# Nanobody replacements against SecB

The target was preprotein translocase subunit SecB from Acholeplasmataceae, possibly a single domain of it.

Target sequence: MKVLNTIIQTKKISIINHNLKGNFKMNPIYTKQLAKEDDFTYTLTLMFSVLNSETHPFPIDLTAHMSATFNFSEDSSEIDIENFLQLPAVQIIYPHLRSLISSVTASAYLQPLLLPLINPNLFQNV

Starting nanobody, numbered sequentially along the chain: QVQLQESGGGLVQAGGSLRLSCAASGSTGIILSMGWYRQAPGKQRELVAAILYSGRTYYANSVKGRFTISRDNAANTVYLQMNSLKPEDTAVYYCNVGLPEGPYLIVHYWGQGTQVTVSS

Predicted starting complex, target first:
Amino acid sequence: MKVLNTIIQTKKISIINHNLKGNFKMNPIYTKQLAKEDDFTYTLTLMFSVLNSETHPFPIDLTAHMSATFNFSEDSSEIDIENFLQLPAVQIIYPHLRSLISSVTASAYLQPLLLPLINPNLFQNV
Amino acid sequence: QVQLQESGGGLVQAGGSLRLSCAASGSTGIILSMGWYRQAPGKQRELVAAILYSGRTYYANSVKGRFTISRDNAANTVYLQMNSLKPEDTAVYYCNVGLPEGPYLIVHYWGQGTQVTVSS
Repeated sequence: MKVLNTIIQTKKISIINHNLKGNFKMNPIYTKQLAKEDDFTYTLTLMFSVLNSETHPFPIDLTAHMSATFNFSEDSSEIDIENFLQLPAVQIIYPHLRSLISSVTASAYLQPLLLPLINPNLFQNV
Repeated sequence: QVQLQESGGGLVQAGGSLRLSCAASGSTGIILSMGWYRQAPGKQRELVAAILYSGRTYYANSVKGRFTISRDNAANTVYLQMNSLKPEDTAVYYCNVGLPEGPYLIVHYWGQGTQVTVSS
């Protein structure tokens, strides 16, 4: 199995500042979505969300979606493609998502929000 | 270099059981997939079972319900429990592992094979 081409894109970035004061614990949601474009082309999207709510107060609403479209060689097996999409693909996209979130929060004059170091099982299927 | 050490093959009567194991050494990264293929004389090599790093499993239709694949990620070892063996299961069984070679390539390594013979 070989990846012939990869296109990485931000699909969504949204931030709302509630201007709350105090100490807060983040209650994040990590999800992923897979789209099959054709037999050898797949788009994986990693999605992060944190929201201010009554049960989990937080100073911001933040949503970020980062995707990669992978084109696989035509000799690639379905098992290898699935295997790549479950782990290597997540490891490829995650630093871009992490950097985007840190940059956006820093640019908003907030304490930069740093996602954890990679855990392959962090993202749940939608 | 990845090296595969297979064990557990042999001769067994129909209805019997065998347990195959394969230990991978020399890997510098996560082994993404581990599995077993078999080749009977005059036939093409076919997938028997595979297990992904996530724990997801695949089985050939001919072995579903009789064979169970498992892996120990800490020991980089894959196991195939073969129950209710049939003469049709007679083949050379090959261990196979898939590893990343850089960020965009998966390469497969093969064991030398172990003979499984099921007598009627």

All structures and binding effects described here came from computation rather than experiment.

## Trial 1: L52Y+Y58M

The L52Y+Y58M variant was predicted to engage the target less strongly than the parent, meaning the best design so far, here the starting nanobody. In CDR2, Tyr52 kept leucine's contacts with the target's helical Glu82 and Asn83 and added a hydrogen bond to Glu82. Met58 still lay against target Ile79 but lacked tyrosine's hydroxyl and its bond to Glu82.

Elsewhere, binder Leu47 reached Ile79, while binder Arg56 stopped packing against Glu82 and Tyr104 drew away from target Thr6. The new contacts apparently did not repay these losses, and the parent was kept.

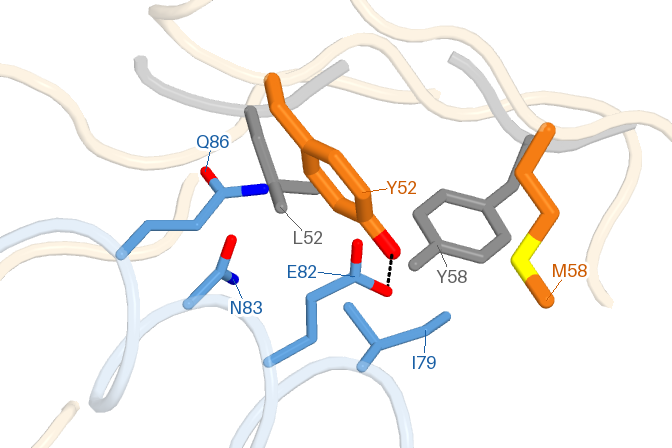
L52Y+Y58M beside target Ile79, Glu82, Asn83 and Gln86, with old side chains gray, new ones orange and target residues blue. In every panel, a dashed line is a polar contact in that particular model; a bond that most other predictions lack is treated as absent in the text.

## Trial 2: G29N+L105E

G29N+L105E was a predicted gain for binding. Position 29 in CDR1 made no lasting target contact as either residue, and Glu105 in CDR3 rested against target Lys2 as leucine had. A carboxylate near that lysine plausibly offered favorable electrostatics, although no salt bridge appeared and a contribution from Asn29 could not be excluded. Both replacements were carried forward in the new parent.

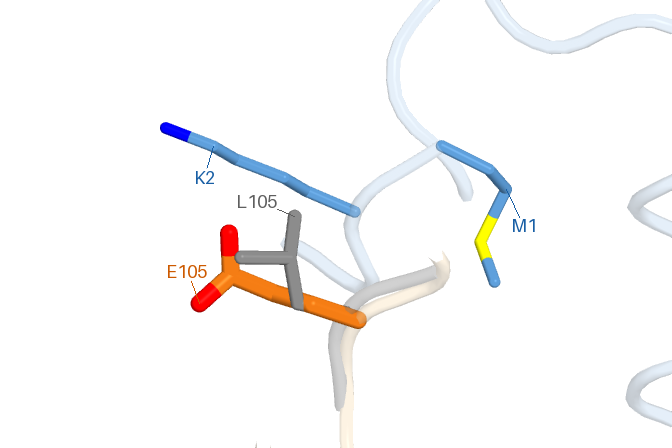
L105E with target Met1 and Lys2.

## Trial 3: E105V+I106M

E105V+I106M was likely a major setback for predicted binding. Valine still touched target Lys2 but offered it no opposite charge. Binder Ile106 had nestled among target Met1, Asp80, Asn83 and Phe84, bridging the N-terminus and a helix. Methionine kept only the packing and backbone hydrogen bond with Met1, suggesting that its flexible, unbranched chain filled this space poorly. The pair was dropped.

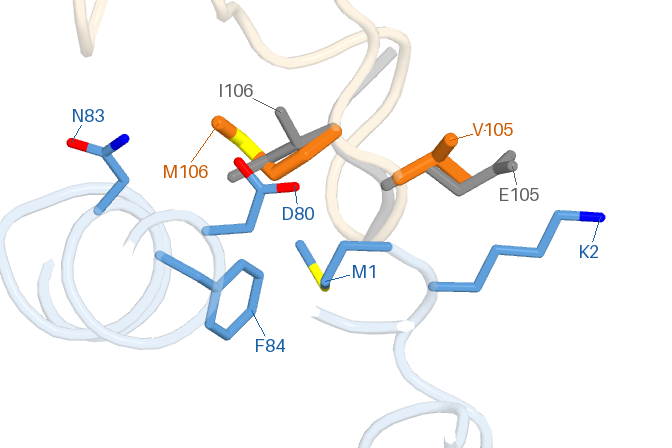
E105V+I106M with target Met1, Lys2, Asp80, Asn83 and Phe84.

## Trial 4: P103Y+E105D

P103Y+E105D weakened modelled binding. Tyr103 in CDR3 only grazed target Phe84, Pro88 and Ile92, just as proline had, and Asp105 stayed against target Lys2. The contacts did not explain the decline, though losing proline's rigidity may have loosened the loop. The parent was unchanged.

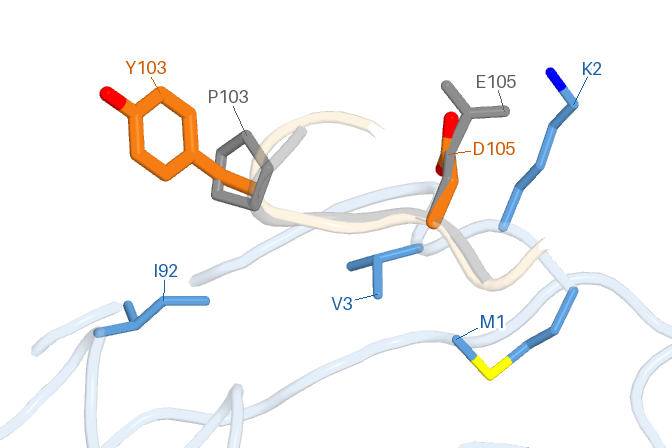
P103Y+E105D with target Met1, Lys2, Val3 and Ile92.

## Trial 5: S54P+Y104A

The binder bearing S54P+Y104A fell far below the parent in the predictions. In CDR2, Ser54 had hydrogen-bonded to target Gln86, whereas proline merely brushed Gln86 and Asn121. In CDR3, the Tyr104 ring had covered target Val3, Thr6 and Ile92. Alanine retained the backbone hydrogen bond and packing with Val3 but was too short for the rest. Either loss could have mattered, and neither replacement was kept.

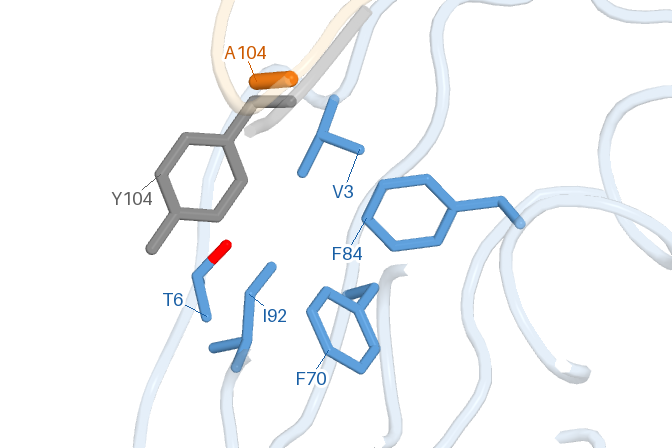
Y104A with target Val3, Thr6, Phe70, Phe84 and Ile92.

## Trial 6: Y104A+I106L

With Y104A+I106L, the binder was expected to bind worse than the parent. This time Ala104 held only its backbone bond to target Val3. Leu106 kept its backbone bond to target Met1 and touched Met1 and Asn83, but lost Asp80 and Phe84. Leucine matches isoleucine in size, so the position of the branch seemed to matter for reaching those residues. The pair was set aside.

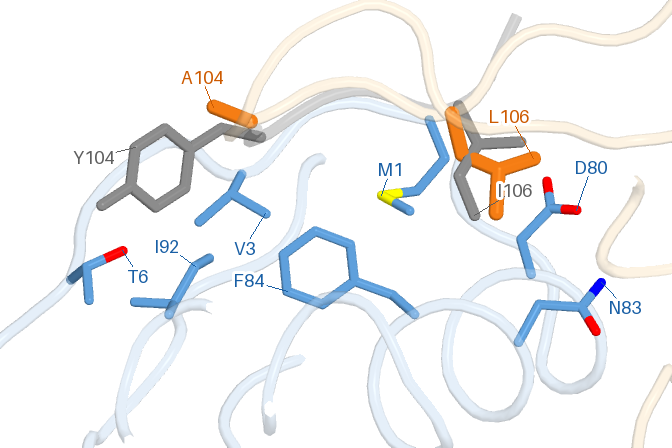
Y104A+I106L with target Met1, Val3, Thr6, Asp80, Asn83, Phe84 and Ile92.

## Trial 7: L52M+I106V

The L52M+I106V variant engaged the target far less strongly than the parent in the model. Met52 preserved leucine's contacts with target Glu82 and Asn83. Val106, branched like isoleucine but a carbon shorter, kept its hold on target Met1 and lost Asp80, Asn83 and Phe84. That made position 106 the likelier cause, and suggested that it needed both length and branching. The parent stood.

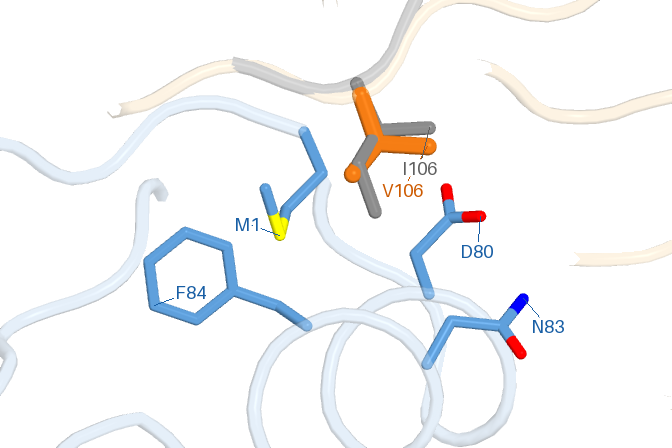
I106V with target Met1, Asp80, Asn83 and Phe84.

## Trial 8: S54N+Y104V

S54N+Y104V was a computed loss for binding. Asn54 preserved serine's hydrogen bond to target Gln86 and added packing against it. Val104 stayed bonded to and packed against target Val3 but could not span to Thr6 or Ile92. A small hydrophobic group was apparently no substitute for the ring, and the variant was discarded.

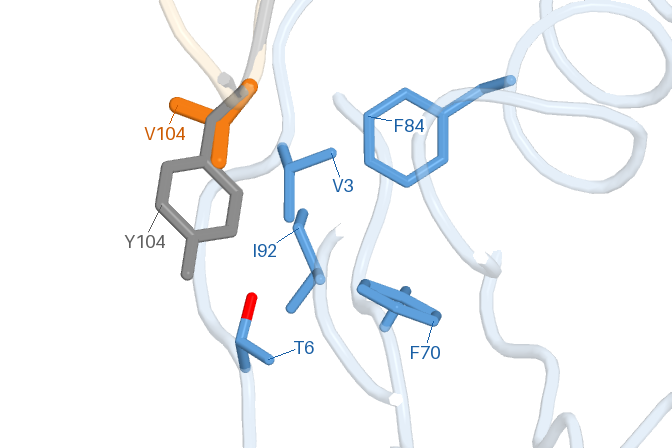
Y104V with target Val3, Thr6, Phe70, Phe84 and Ile92.

## Trial 9: L32N+Y53R

L32N+Y53R was likely a severe setback, according to the predictions. Leu32 in CDR1 had sat against target Asn83, Leu87 and Pro88, while Tyr53 in CDR2 only skimmed Asn83. The variant could not be placed reliably on the target, so its contacts were unknown. Putting polar and charged groups near the nonpolar Leu87 and Pro88 was a plausible cause. Neither replacement was retained.

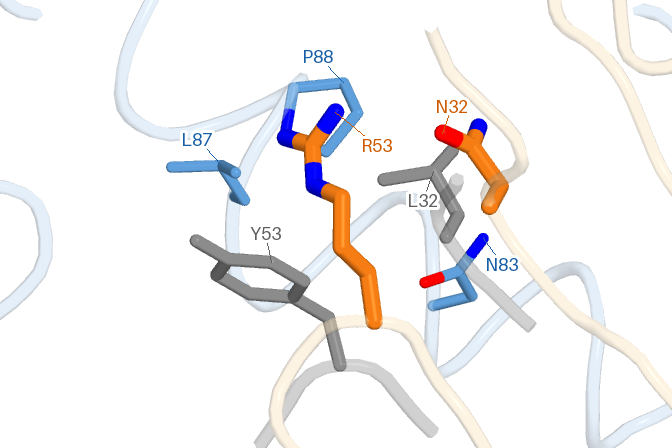
L32N+Y53R with target Asn83, Leu87 and Pro88.

## Trial 10: E101G+E105D

E101G+E105D had essentially no effect on predicted binding. Position 101 in CDR3 had no stable target contact before or after, and Asp105 kept both the negative charge and the contact with target Lys2. Either acid therefore seemed acceptable there, which pointed toward P103Y as the problem in trial 4. The parent remained in place.

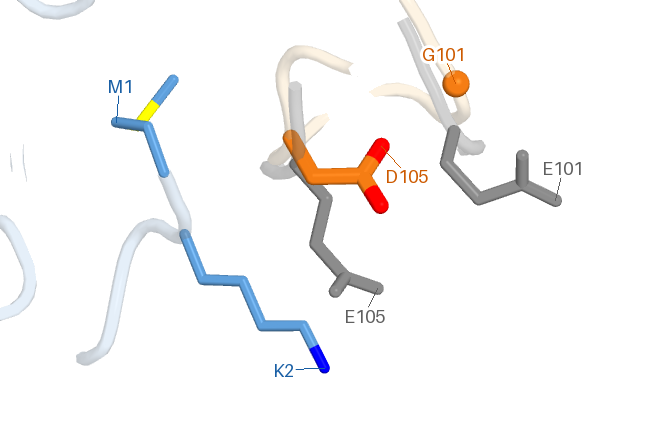
E101G+E105D with target Met1 and Lys2.

## Trial 11: Y58W+Y104E

The binder bearing Y58W+Y104E was predicted to underperform the parent. Trp58 stayed against target Ile79 but gave up the hydrogen bond to Glu82. Glu104 kept the interactions with target Val3 and hydrogen-bonded to Thr6, yet lost Ile92. A polar bond seemed a poor exchange for aromatic packing, although the two replacements could not be separated. Both were dropped.

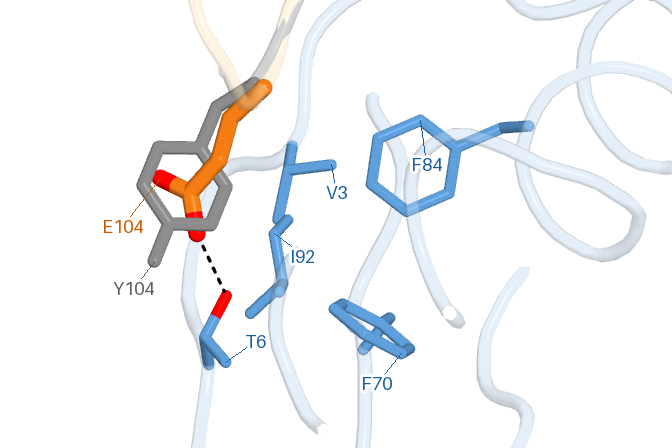
Y104E with target Val3, Thr6, Phe70, Phe84 and Ile92.

## Trial 12: A50Q+Y104R

Given A50Q+Y104R, the binder was expected to bind much worse. Gln50 in CDR2 pressed against target Ile79, which alanine had scarcely reached, bringing a polar amide to a nonpolar side chain. Arg104 maintained the interactions with target Val3 but lost Thr6 and Ile92, so length alone did not reproduce the ring's fit. The parent was retained.

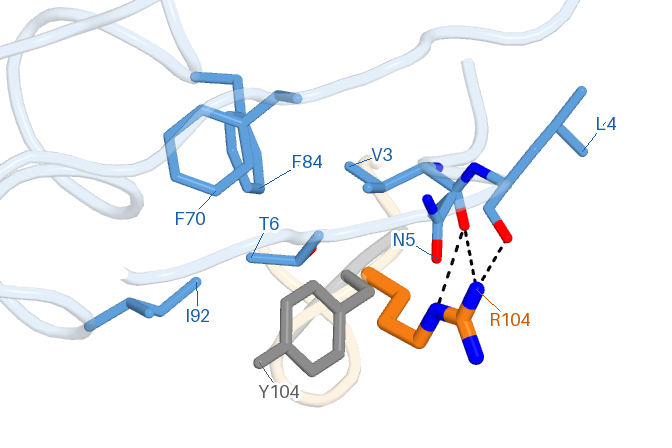
Y104R with target Val3, Leu4, Asn5, Thr6, Phe70, Phe84 and Ile92.

## Trial 13: Y104R+E105Q

The Y104R+E105Q variant was computed to engage the target less strongly than the parent. Arg104 again held target Val3 without Thr6 or Ile92, and Gln105 touched target Lys2 without a complementary charge. The decline was smaller than in trial 12, hinting that Gln50 had carried a cost of its own. This pair was also discarded.

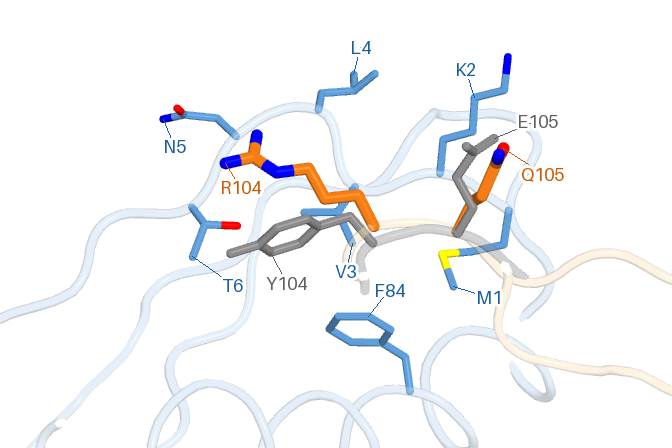
Y104R+E105Q with target Met1, Lys2, Val3, Leu4, Asn5, Thr6 and Phe84.

## Trial 14: Y58E+P100Q

Y58E+P100Q was a gain for modelled binding. Pro100 in CDR3 had made no persistent target contact, whereas glutamine packed against target Pro88 and hydrogen-bonded to Gln91. Glu58 lost tyrosine's bond to target Glu82 and only grazed Ile79.

CDR2 also settled differently: binder Leu52 reached Ile79, and the Tyr53 backbone bonded to target Asn83. Binder Ser33 lost its bond to Asn83, and Arg56 its packing on Glu82. Gln100's new contacts were an attractive explanation, but neither replacement was tested alone. Both passed into the new parent.

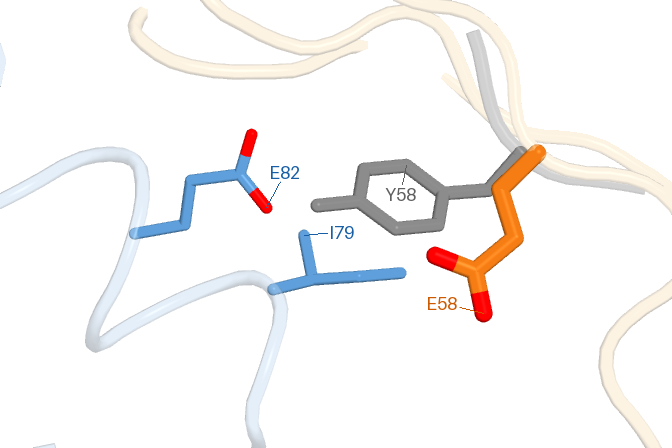
Y58E with target Ile79 and Glu82.

## Trial 15: L32V+L52S

L32V+L52S was likely a large setback for computed binding. Val32 still touched target Asn83 and Pro88 but lost Leu87 and the backbone hydrogen bond to Asn83. Ser52 made only glancing contact with target Asn83 and Gln86, where leucine had covered Ile79, Glu82 and Asn83. The bonds from binder Tyr53 to Asn83 and Gln100 to Gln91 also vanished. Shortening both leucines probably unseated the binder along this helical surface, and the parent was kept.

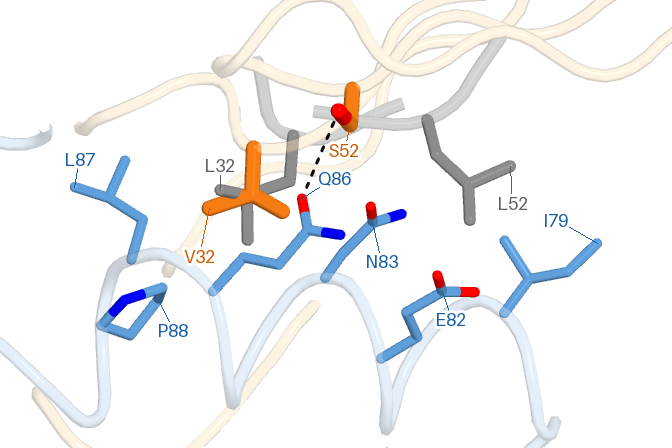
L32V+L52S with target Ile79, Glu82, Asn83, Gln86, Leu87 and Pro88.

## Trial 16: L52P+E105P

L52P+E105P sharply weakened predicted binding. In the parent, Leu52 had rested on target Ile79, Glu82 and Asn83, and Glu105 on Lys2. No dependable bound arrangement emerged for the variant. Proline restricts the backbone and lacks an amide hydrogen, so it may have distorted CDR2 or the CDR3 stretch paired with the target's N-terminus. Neither replacement was kept.

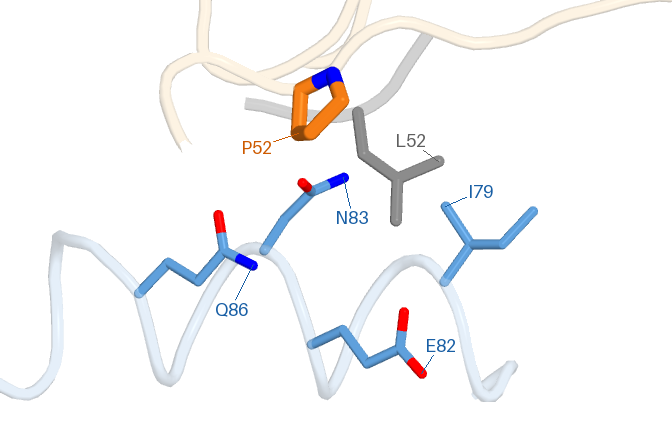
L52P with target Ile79, Glu82, Asn83 and Gln86.

## The final design

The best design came from trial 14 and carried G29N+Y58E+P100Q+L105E. It was predicted to bind far better than the starting nanobody, with moderate confidence in the modelled interface.

Final sequence: QVQLQESGGGLVQAGGSLRLSCAASGSTNIILSMGWYRQAPGKQRELVAAILYSGRTEYANSVKGRFTISRDNAANTVYLQMNSLKPEDTAVYYCNVGLQEGPYEIVHYWGQGTQVTVSS

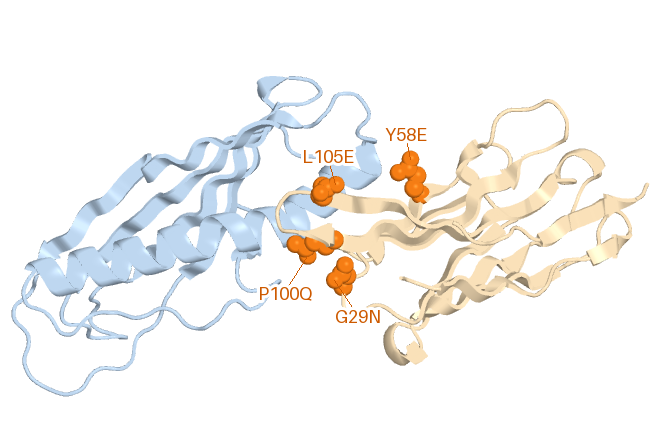
The whole final complex, with the target pale blue, the binder pale orange and side chains that differ from the start as orange spheres.

## What the predictions favored

At the target's N-terminus, the predictions favored CDR3 backbone bonds from position 104 to Val3 and from 106 to Met1. Binder Tyr104 supplied a ring reaching target Ile92, and Ile106 fitted against target Asp80 and Phe84. Every variant replacing either fared worse, though always alongside a second replacement. Position 105 appeared to suit an acid beside target Lys2, and binder His108 hydrogen-bonded to Asp80.

Along the target's helical surface, the favored design used Leu32 against Asn83, Leu87 and Pro88, and Leu52 against Ile79, Glu82 and Asn83. Binder Ile30 and Tyr53 also covered Leu87, Arg56 formed a salt bridge with Glu82, and Gln100 offered an amide to Gln91. Tyrosine at binder position 58 was dispensable, at least alongside Gln100.

The predictions argued against small or charged residues at 104, even conservative replacements at 106, and shorter or polar residues at 32 and 52. Prolines at 52, 54 and 105, and glutamine at 50, appeared only in variants that fared far worse. Retaining the close-fitting hydrophobic side chains while adding polar partners around them was the favored approach.